# Reading side-chain swaps in a minibinder against a recombinase

The target is a tyrosine-type recombinase/integrase from Bacillaceae.

Target sequence: MLNYYRRIKQREKSYFAYRDYMIIVTILGTGIRRGEIINLQWSDIDFINQSISVFGKNRRKETIPLTDKLSKELSGYQTFCKQHWV

Starting binder sequence: SELERLLRALSRVIERMYEELRRRGLYNEDDSAELLSYFRRMARARSAEEMYRIMKEMVRAIFARHPRLRRKYLRRARRAYERVKREAAARQ

The two are predicted to dock like this:
């Protein structure tokens, strides 16, 4: 199953590097560390207000604004993930 | 694929560049936008050679005023590129 989806995506240049791409653009666009990003839930992203919430050191919530482009890229990735949900 | 493996390898180098810029207090809003622009171009590259060329262009631009860091990250990018090319040749 997973290899079948990978083969289809490779033909459309939609490799499973999409996740790796999104991690990097989020780091560069927000300053959030990789360890914080891999623990994020979709509920931590507010697409209406274009912000992302993380718990930093000392368990303090920090809300970081998203650029319009990054917010659109994250929305597109969420749609991609929903399409491949079991 | 060779492109997927190269993007992954070079992304690690970019993340290290980002961490170094922050640690040294050299990171700013202009660098963030510039890094993103180069990375998005790299992700759209149609060949490993194109991706590597864009990576070198990014390192030279980001470290234009820091020749030692420029040399360091050009070397790391070259090592990542050569590793991926060796792996591709071995798979033939």
């Amino acid at each position: 199953m997973l290899n079948y989806y990978r083969r289809i995506k490779q033909r459309e240049k939609s490799y499973f590097a999409y996740r790796d791409y999104m991690i990097i653009v989020t780091i560069l666009g927000t300053g959030i560390r990789r360890g914080e990003i891999i623990n994020l839930q979709w509920s931590d992203i507010d697409f209406i207000n274009q912000s992302i919430s993380v718990f930093g050191k000392n368990r303090r919530k920090e809300t970081i604004p998203l650029t319009d482009k990054l917010s659109k890229e994250l929305s597109g990735y969420q749609t991609f993930c929903k399409q491949h949900w079991v | 694929s060779e492109l997927e493996r190269l993007l992954r390898a070079l992304s690690r180098v970019i993340e290290r560049m980002y961490e170094e810029l922050r640690r040294r207090g050299l990171y700013n809003e202009d660098d963030s936008a510039e890094l993103l622009s180069y990375f998005r171009r790299m992700a759209r590259a149609r060949s490993a050679e194109e991706m590597y060329r864009i990576m070198k262009e990014m390192v030279r631009a980001i470290f234009a005023r820091h020749p030692r860091l420029r040399r360091k990250y050009l070397r790391r990018a070259r090592r990542a590129y050569e590793r991926v090319k060796r792996e591709a040749a071995a798979r033939q």

Every structure and outcome here is a computed prediction, and none has been measured.

## 1. Position 40

Problem: What happens when the binder swaps R to N at position 40, in helix 2?

Solution: The swap is predicted to be very harmful. Binder R40 forms a salt bridge with target E73 and lies against target K69, despite their shared positive charge. With N40, the binder has no reliable placement, perhaps because short, neutral asparagine supplies neither the reach nor the charge. The starting design stays.

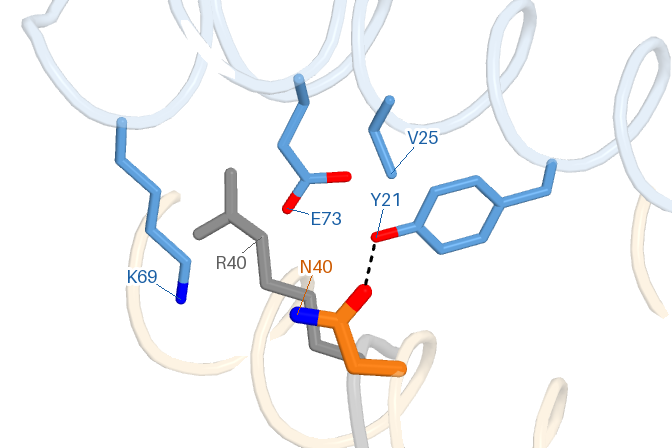
R to N at position 40 near target Y21, V25, K69 and E73, with the old side chain gray, the new one orange and target residues blue. Throughout, dashed lines are the polar contacts of just the one model drawn; a bond that most other predictions lack is treated as absent in the text.

## 2. Positions 12, 18 and 43

Problem: How does the binder fare with R to K at position 12, Y to F at position 18 and A to S at position 43?

Solution: The predicted effect is strongly negative, so none is kept. In helix 1, binder R12 sits near the like-charged target R34, and binder Y18 rests on target I27 and L28. In helix 2, A43 meets target Y21. The variant cannot be placed with confidence. Losing the tyrosine hydroxyl or making position 43 polar could matter, but the swaps cannot be separated.

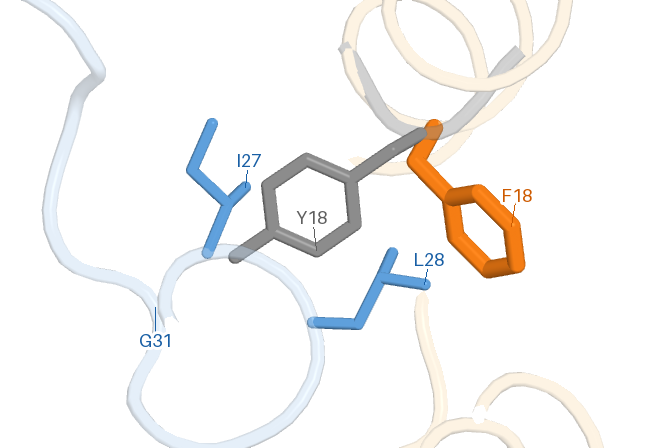
Y to F at position 18, overlaid on the earlier pose, with target I27, L28 and G31.

## 3. Positions 27 and 35

Problem: What follows from Y to F at position 27, in a binder loop, together with L to M at position 35, in helix 2?

Solution: The pair is predicted to be helpful, and this becomes the best design so far. Binder Y27 only grazes target L28, and F27 has no consistent contact. Binder M35 leans on target L28 as the leucine does. These contacts do not explain the gain.

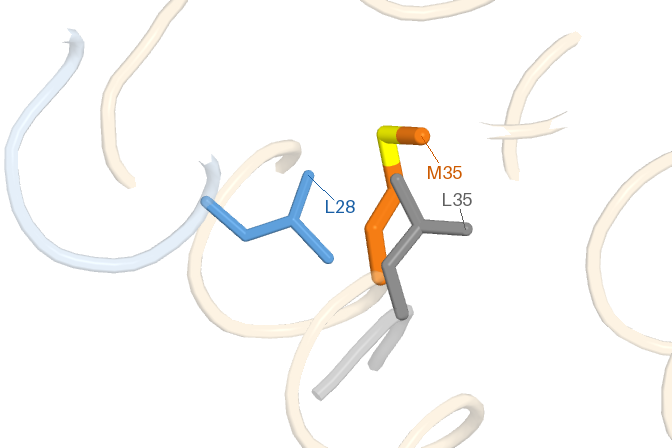
L to M at position 35, beside target L28.

## 4. Position 35

Problem: What does M to R at position 35 of the binder do?

Solution: It is predicted to destabilize the complex severely, so M35 stays. Methionine packs against target L28, whereas arginine hydrogen-bonds to that residue's backbone. Binder E15 also gains contact with target I24, and binder F39 with target L28. These additions apparently cannot pay for putting a charge beside a hydrophobic patch.

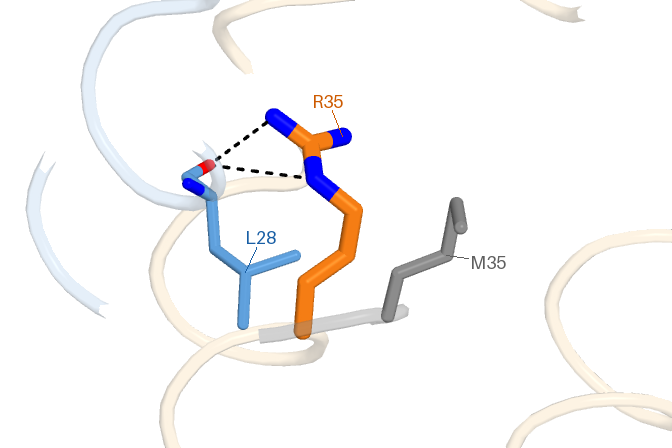
M to R at position 35, beside target L28.

## 5. Position 35 again

Problem: And if the binder takes M to L at position 35, restoring the starting residue?

Solution: This is predicted to be harmless, with no clear gain, and M35 is retained. Both side chains cover target L28, which binder F39 now touches too. Since leucine and methionine perform alike, the improvement in variant 3 probably comes from binder F27.

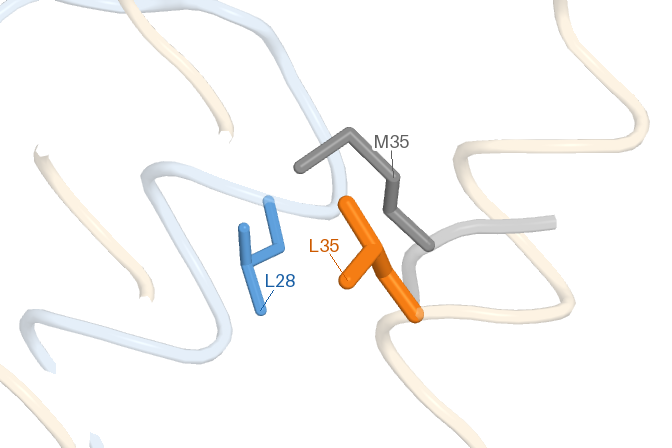
M to L at position 35, beside target L28.

## 6. Positions 35 and 39

Problem: How does binder helix 2 respond to M to I at position 35 plus F to I at position 39?

Solution: The predicted effect is sharply negative, and both swaps are dropped. Beforehand, binder M35 touches target L28, while binder F39 spans target Y21, I24 and V25. Afterwards, no dependable arrangement emerges. Isoleucine is hydrophobic too, so shape may be the trouble at either site: it branches near the backbone and lacks a ring's broad face.

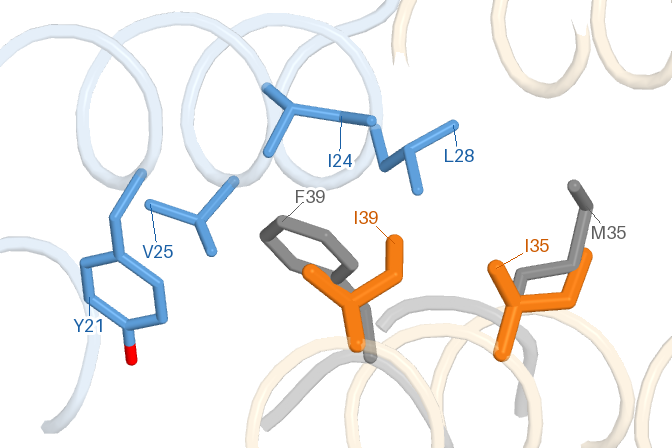
F to I at position 39 and M to I at position 35, with target Y21, I24, V25 and L28.

## 7. Position 36

Problem: What comes of L to V at position 36, in binder helix 2?

Solution: Valine is predicted to stabilize the complex and is carried forward. It gives up leucine's contact with target V25 but keeps target L28. Binder F27 and F39 now reach that same L28 as binder Y18 leaves it, and binder E15 meets target I24. The smaller side chain may let its neighbours settle more favorably.

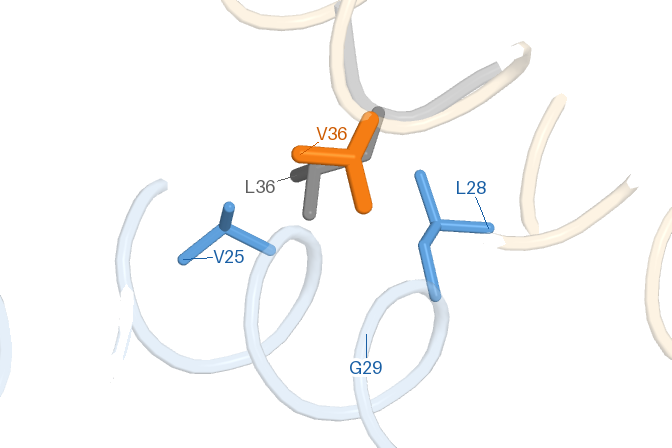
L to V at position 36, with target V25, L28 and G29.

## 8. Positions 14, 32 and 35

Problem: What if the binder combines I to L at position 14, S to L at position 32 and M to F at position 35?

Solution: Together they are predicted to be very harmful and are set aside. All three original residues meet target L28: binder I14 and M35 by packing, and S32 through a hydrogen bond to its backbone. The variant's position is uncertain. Leucine's side chain cannot make serine's bond, and the added bulk may crowd the site.

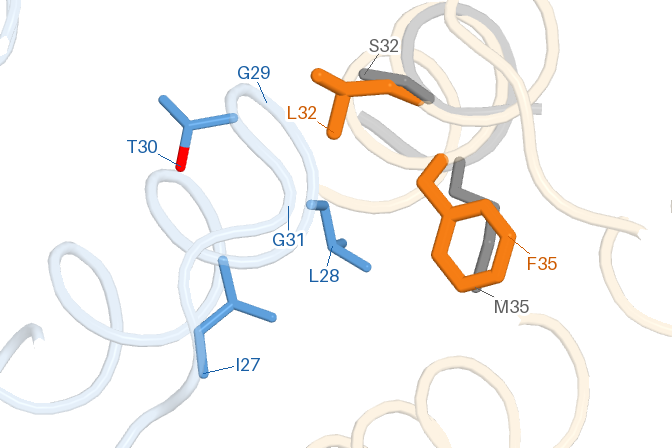
S to L at position 32 and M to F at position 35, overlaid on the earlier pose, with target I27 through G31.

## 9. Positions 4, 31 and 39

Problem: Where do E to P at position 4, D to V at position 31 and F to Y at position 39 take the binder?

Solution: The predicted effect is positive, and all three join the best design so far. Binder P4 loses glutamate's faint touch on target A17, and position 31 has no lasting contact either way. Binder Y39 covers target Y21, I24, V25 and L28, just as phenylalanine does, while binder E15 leaves target I27. The aromatic packing survives, but the contacts do not reveal which swap helps.

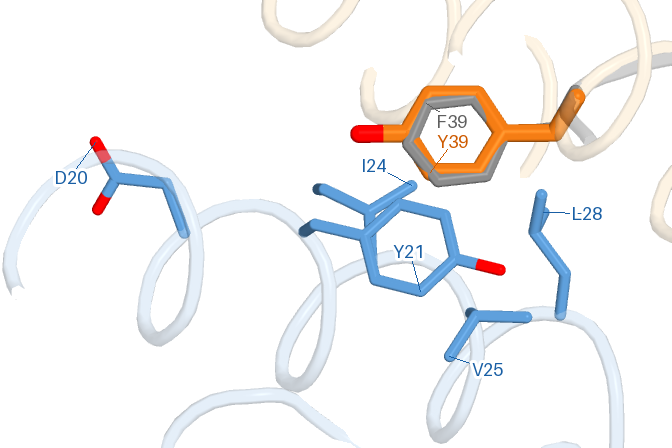
F to Y at position 39, with target D20, Y21, I24, V25 and L28.

## 10. Positions 15, 22 and 32

Problem: How does the binder take E to W at position 15, R to P at position 22 and S to M at position 32?

Solution: The set is predicted to destabilize the complex greatly and is discarded. Binder E15 touches target I24 and forms a salt bridge with target R34. Binder R22 and S32 hydrogen-bond to the backbone of target G31 and L28, respectively. The variant finds no convincing fit, plausibly because these polar links are removed; proline may also distort helix 1.

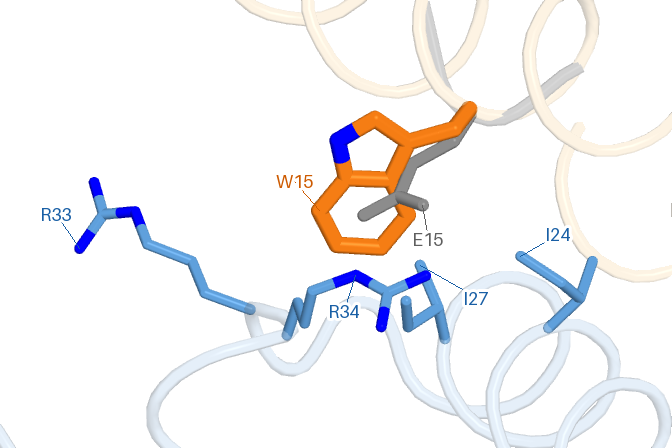
E to W at position 15, overlaid on the earlier pose, with target I24, I27, R33 and R34.

## 11. Positions 15, 16 and 30

Problem: What about E to F at position 15, R to Y at position 16 and D to E at position 30 of the binder?

Solution: This variant is predicted to be harmful and is not kept. Binder F15 lies against target I27 and R34, replacing glutamate's I24 contact and R34 salt bridge. Positions 16 and 30 make no steady contact before or after. Although binder Y18 gains contacts with target L28 and I32, and binder V36 with target V25, the lost charge pair may outweigh them.

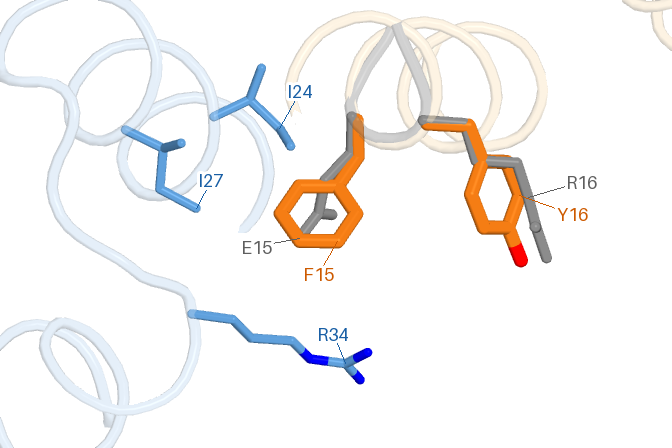
E to F at position 15 and R to Y at position 16, with target I24, I27 and R34.

## 12. Position 8

Problem: What is the effect of R to K at position 8, in binder helix 1?

Solution: The predicted effect is neutral, and R8 remains. Arginine forms a salt bridge with target D20, which lysine only brushes. That bridge seems dispensable, at least while a positive charge stays nearby.

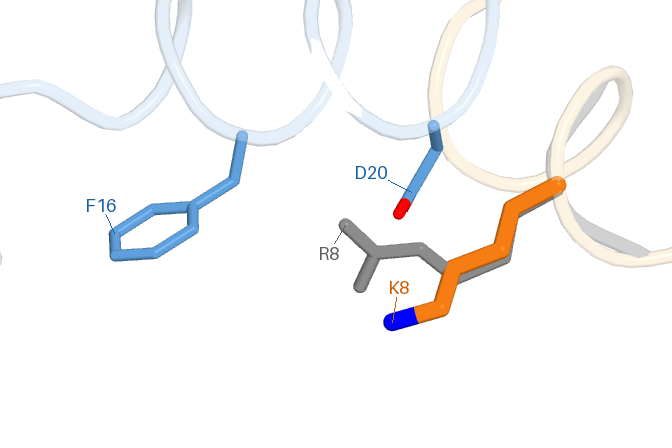
R to K at position 8, with target F16 and D20.

## 13. Positions 39 and 40

Problem: How do Y to T at position 39 and R to L at position 40 affect the binder?

Solution: They are predicted to be highly harmful, so neither is adopted. Binder T39 holds target Y21 and V25 but loses I24 and L28. Binder L40 touches target Y21, V25, K69 and E73, yet cannot form arginine's salt bridge. The binder shifts: its I14 replaces S11 against target I24, and its R8 nears the like-charged target R19. Losing the ring, the bridge or both could be responsible.

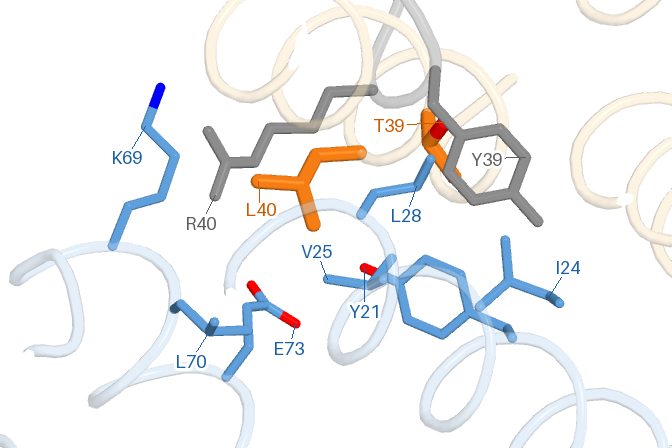
R to L at position 40 and Y to T at position 39, with target Y21, I24, V25, L28, K69, L70 and E73.

## 14. Positions 32, 40 and 91

Problem: What results from binder swaps S to A at position 32, R to E at position 40 and R to Q at position 91?

Solution: A large negative effect is predicted, and the best design so far stands. The variant has no trustworthy placement. Alanine lacks the hydroxyl that bonds to the backbone of target L28, and binder E40 would probably repel target E73, arginine's partner. Binder R91, in helix 4, has no regular target contact and is a less likely cause.

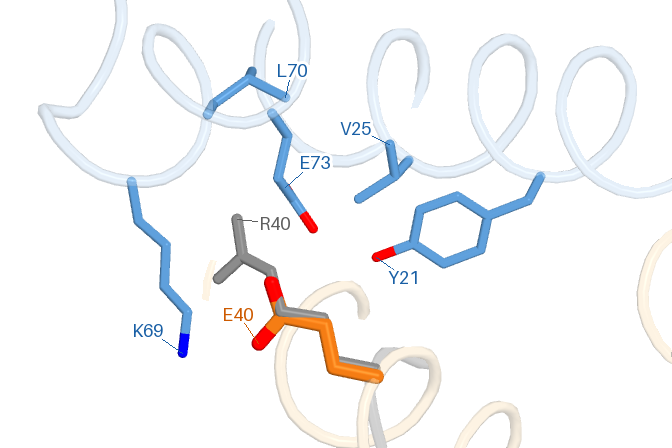
R to E at position 40, overlaid on the earlier pose, with target Y21, V25, K69, L70 and E73.

## 15. Position 18

Problem: What happens with Y to W at position 18, in binder helix 1?

Solution: Tryptophan is predicted to be harmless but no real help, so Y18 stays. Tyrosine rests on target I27 and G31 and hydrogen-bonds to the G31 backbone. Tryptophan spreads across target I27, L28, G31, I32 and R33, and binder E15 regains target I27. However, both binder positions 18 and 22 lose their bonds to target G31, which may cancel the broader packing.

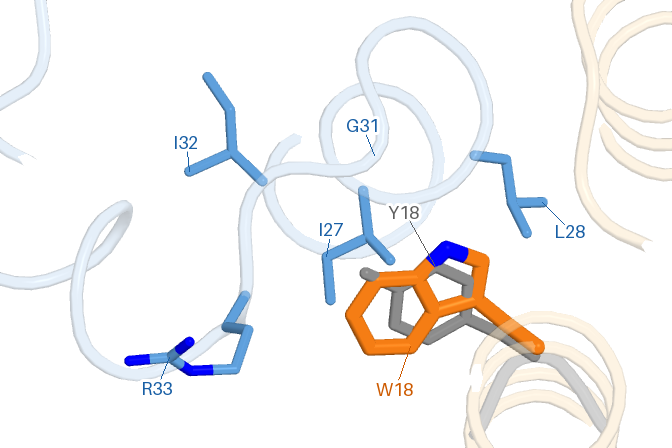
Y to W at position 18, with target I27, L28, G31, I32 and R33.

## 16. Positions 8, 11 and 18

Problem: How does binder helix 1 handle R to N at position 8, S to R at position 11 and Y to E at position 18?

Solution: The swaps are predicted to destabilize the complex severely and are left out. Before them, binder R8 pairs with target D20, binder S11 sits against target I24, and binder Y18 covers target I27 and G31. After them, the binder's placement is unresolved. New charges facing hydrophobic residues are a plausible cause, though no swap is isolated.

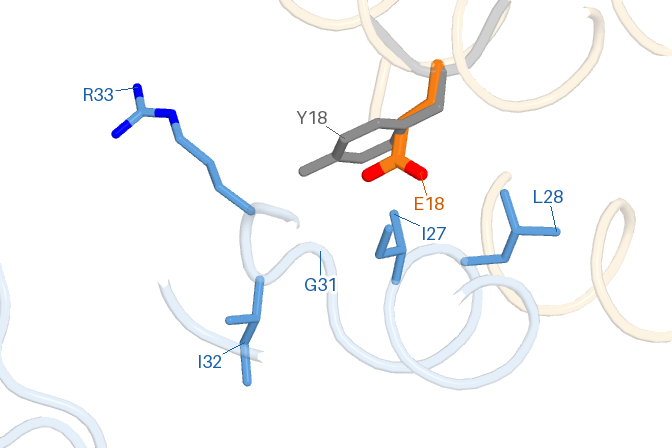
Y to E at position 18, overlaid on the earlier pose, with target I27, L28, G31, I32 and R33.

## What this target wants from a binder

The best design overall is variant 9, predicted to be far better than the start. It carries P4, F27, V31, M35, V36 and Y39.

Final binder sequence: SELPRLLRALSRVIERMYEELRRRGLFNEDVSAEMVSYYRRMARARSAEEMYRIMKEMVRAIFARHPRLRRKYLRRARRAYERVKREAAARQ

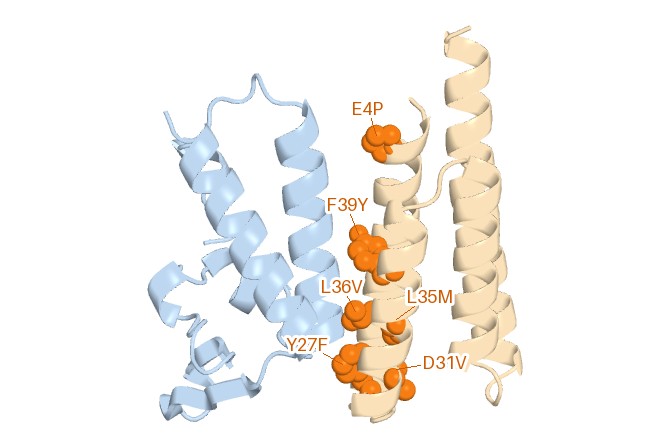
The whole final complex, with the target pale blue, the binder pale orange and side chains that differ from the start as orange spheres.

The predictions favor a hydrophobic collar around target L28, built from binder I14, F27, M35 and V36. Methionine or leucine suits position 35, and valine outperforms leucine at 36. An aromatic ring at binder position 39 extends the cover over target Y21, I24 and V25, flanked by the small binder residues S11 and A43. At position 18, tyrosine and tryptophan do about equally well.

Around this core, the favored designs pair binder R40 with target E73 and binder E15 with target R34, and keep binder S32 bonded to the target backbone. Binder position 8 accepts arginine or lysine.

The predictions disfavor arginine at binder position 35 and asparagine at 40. Less certainly, since the swaps come in groups, they also argue against removing the rings at 18 and 39, the acid at 15 or the serine at 32.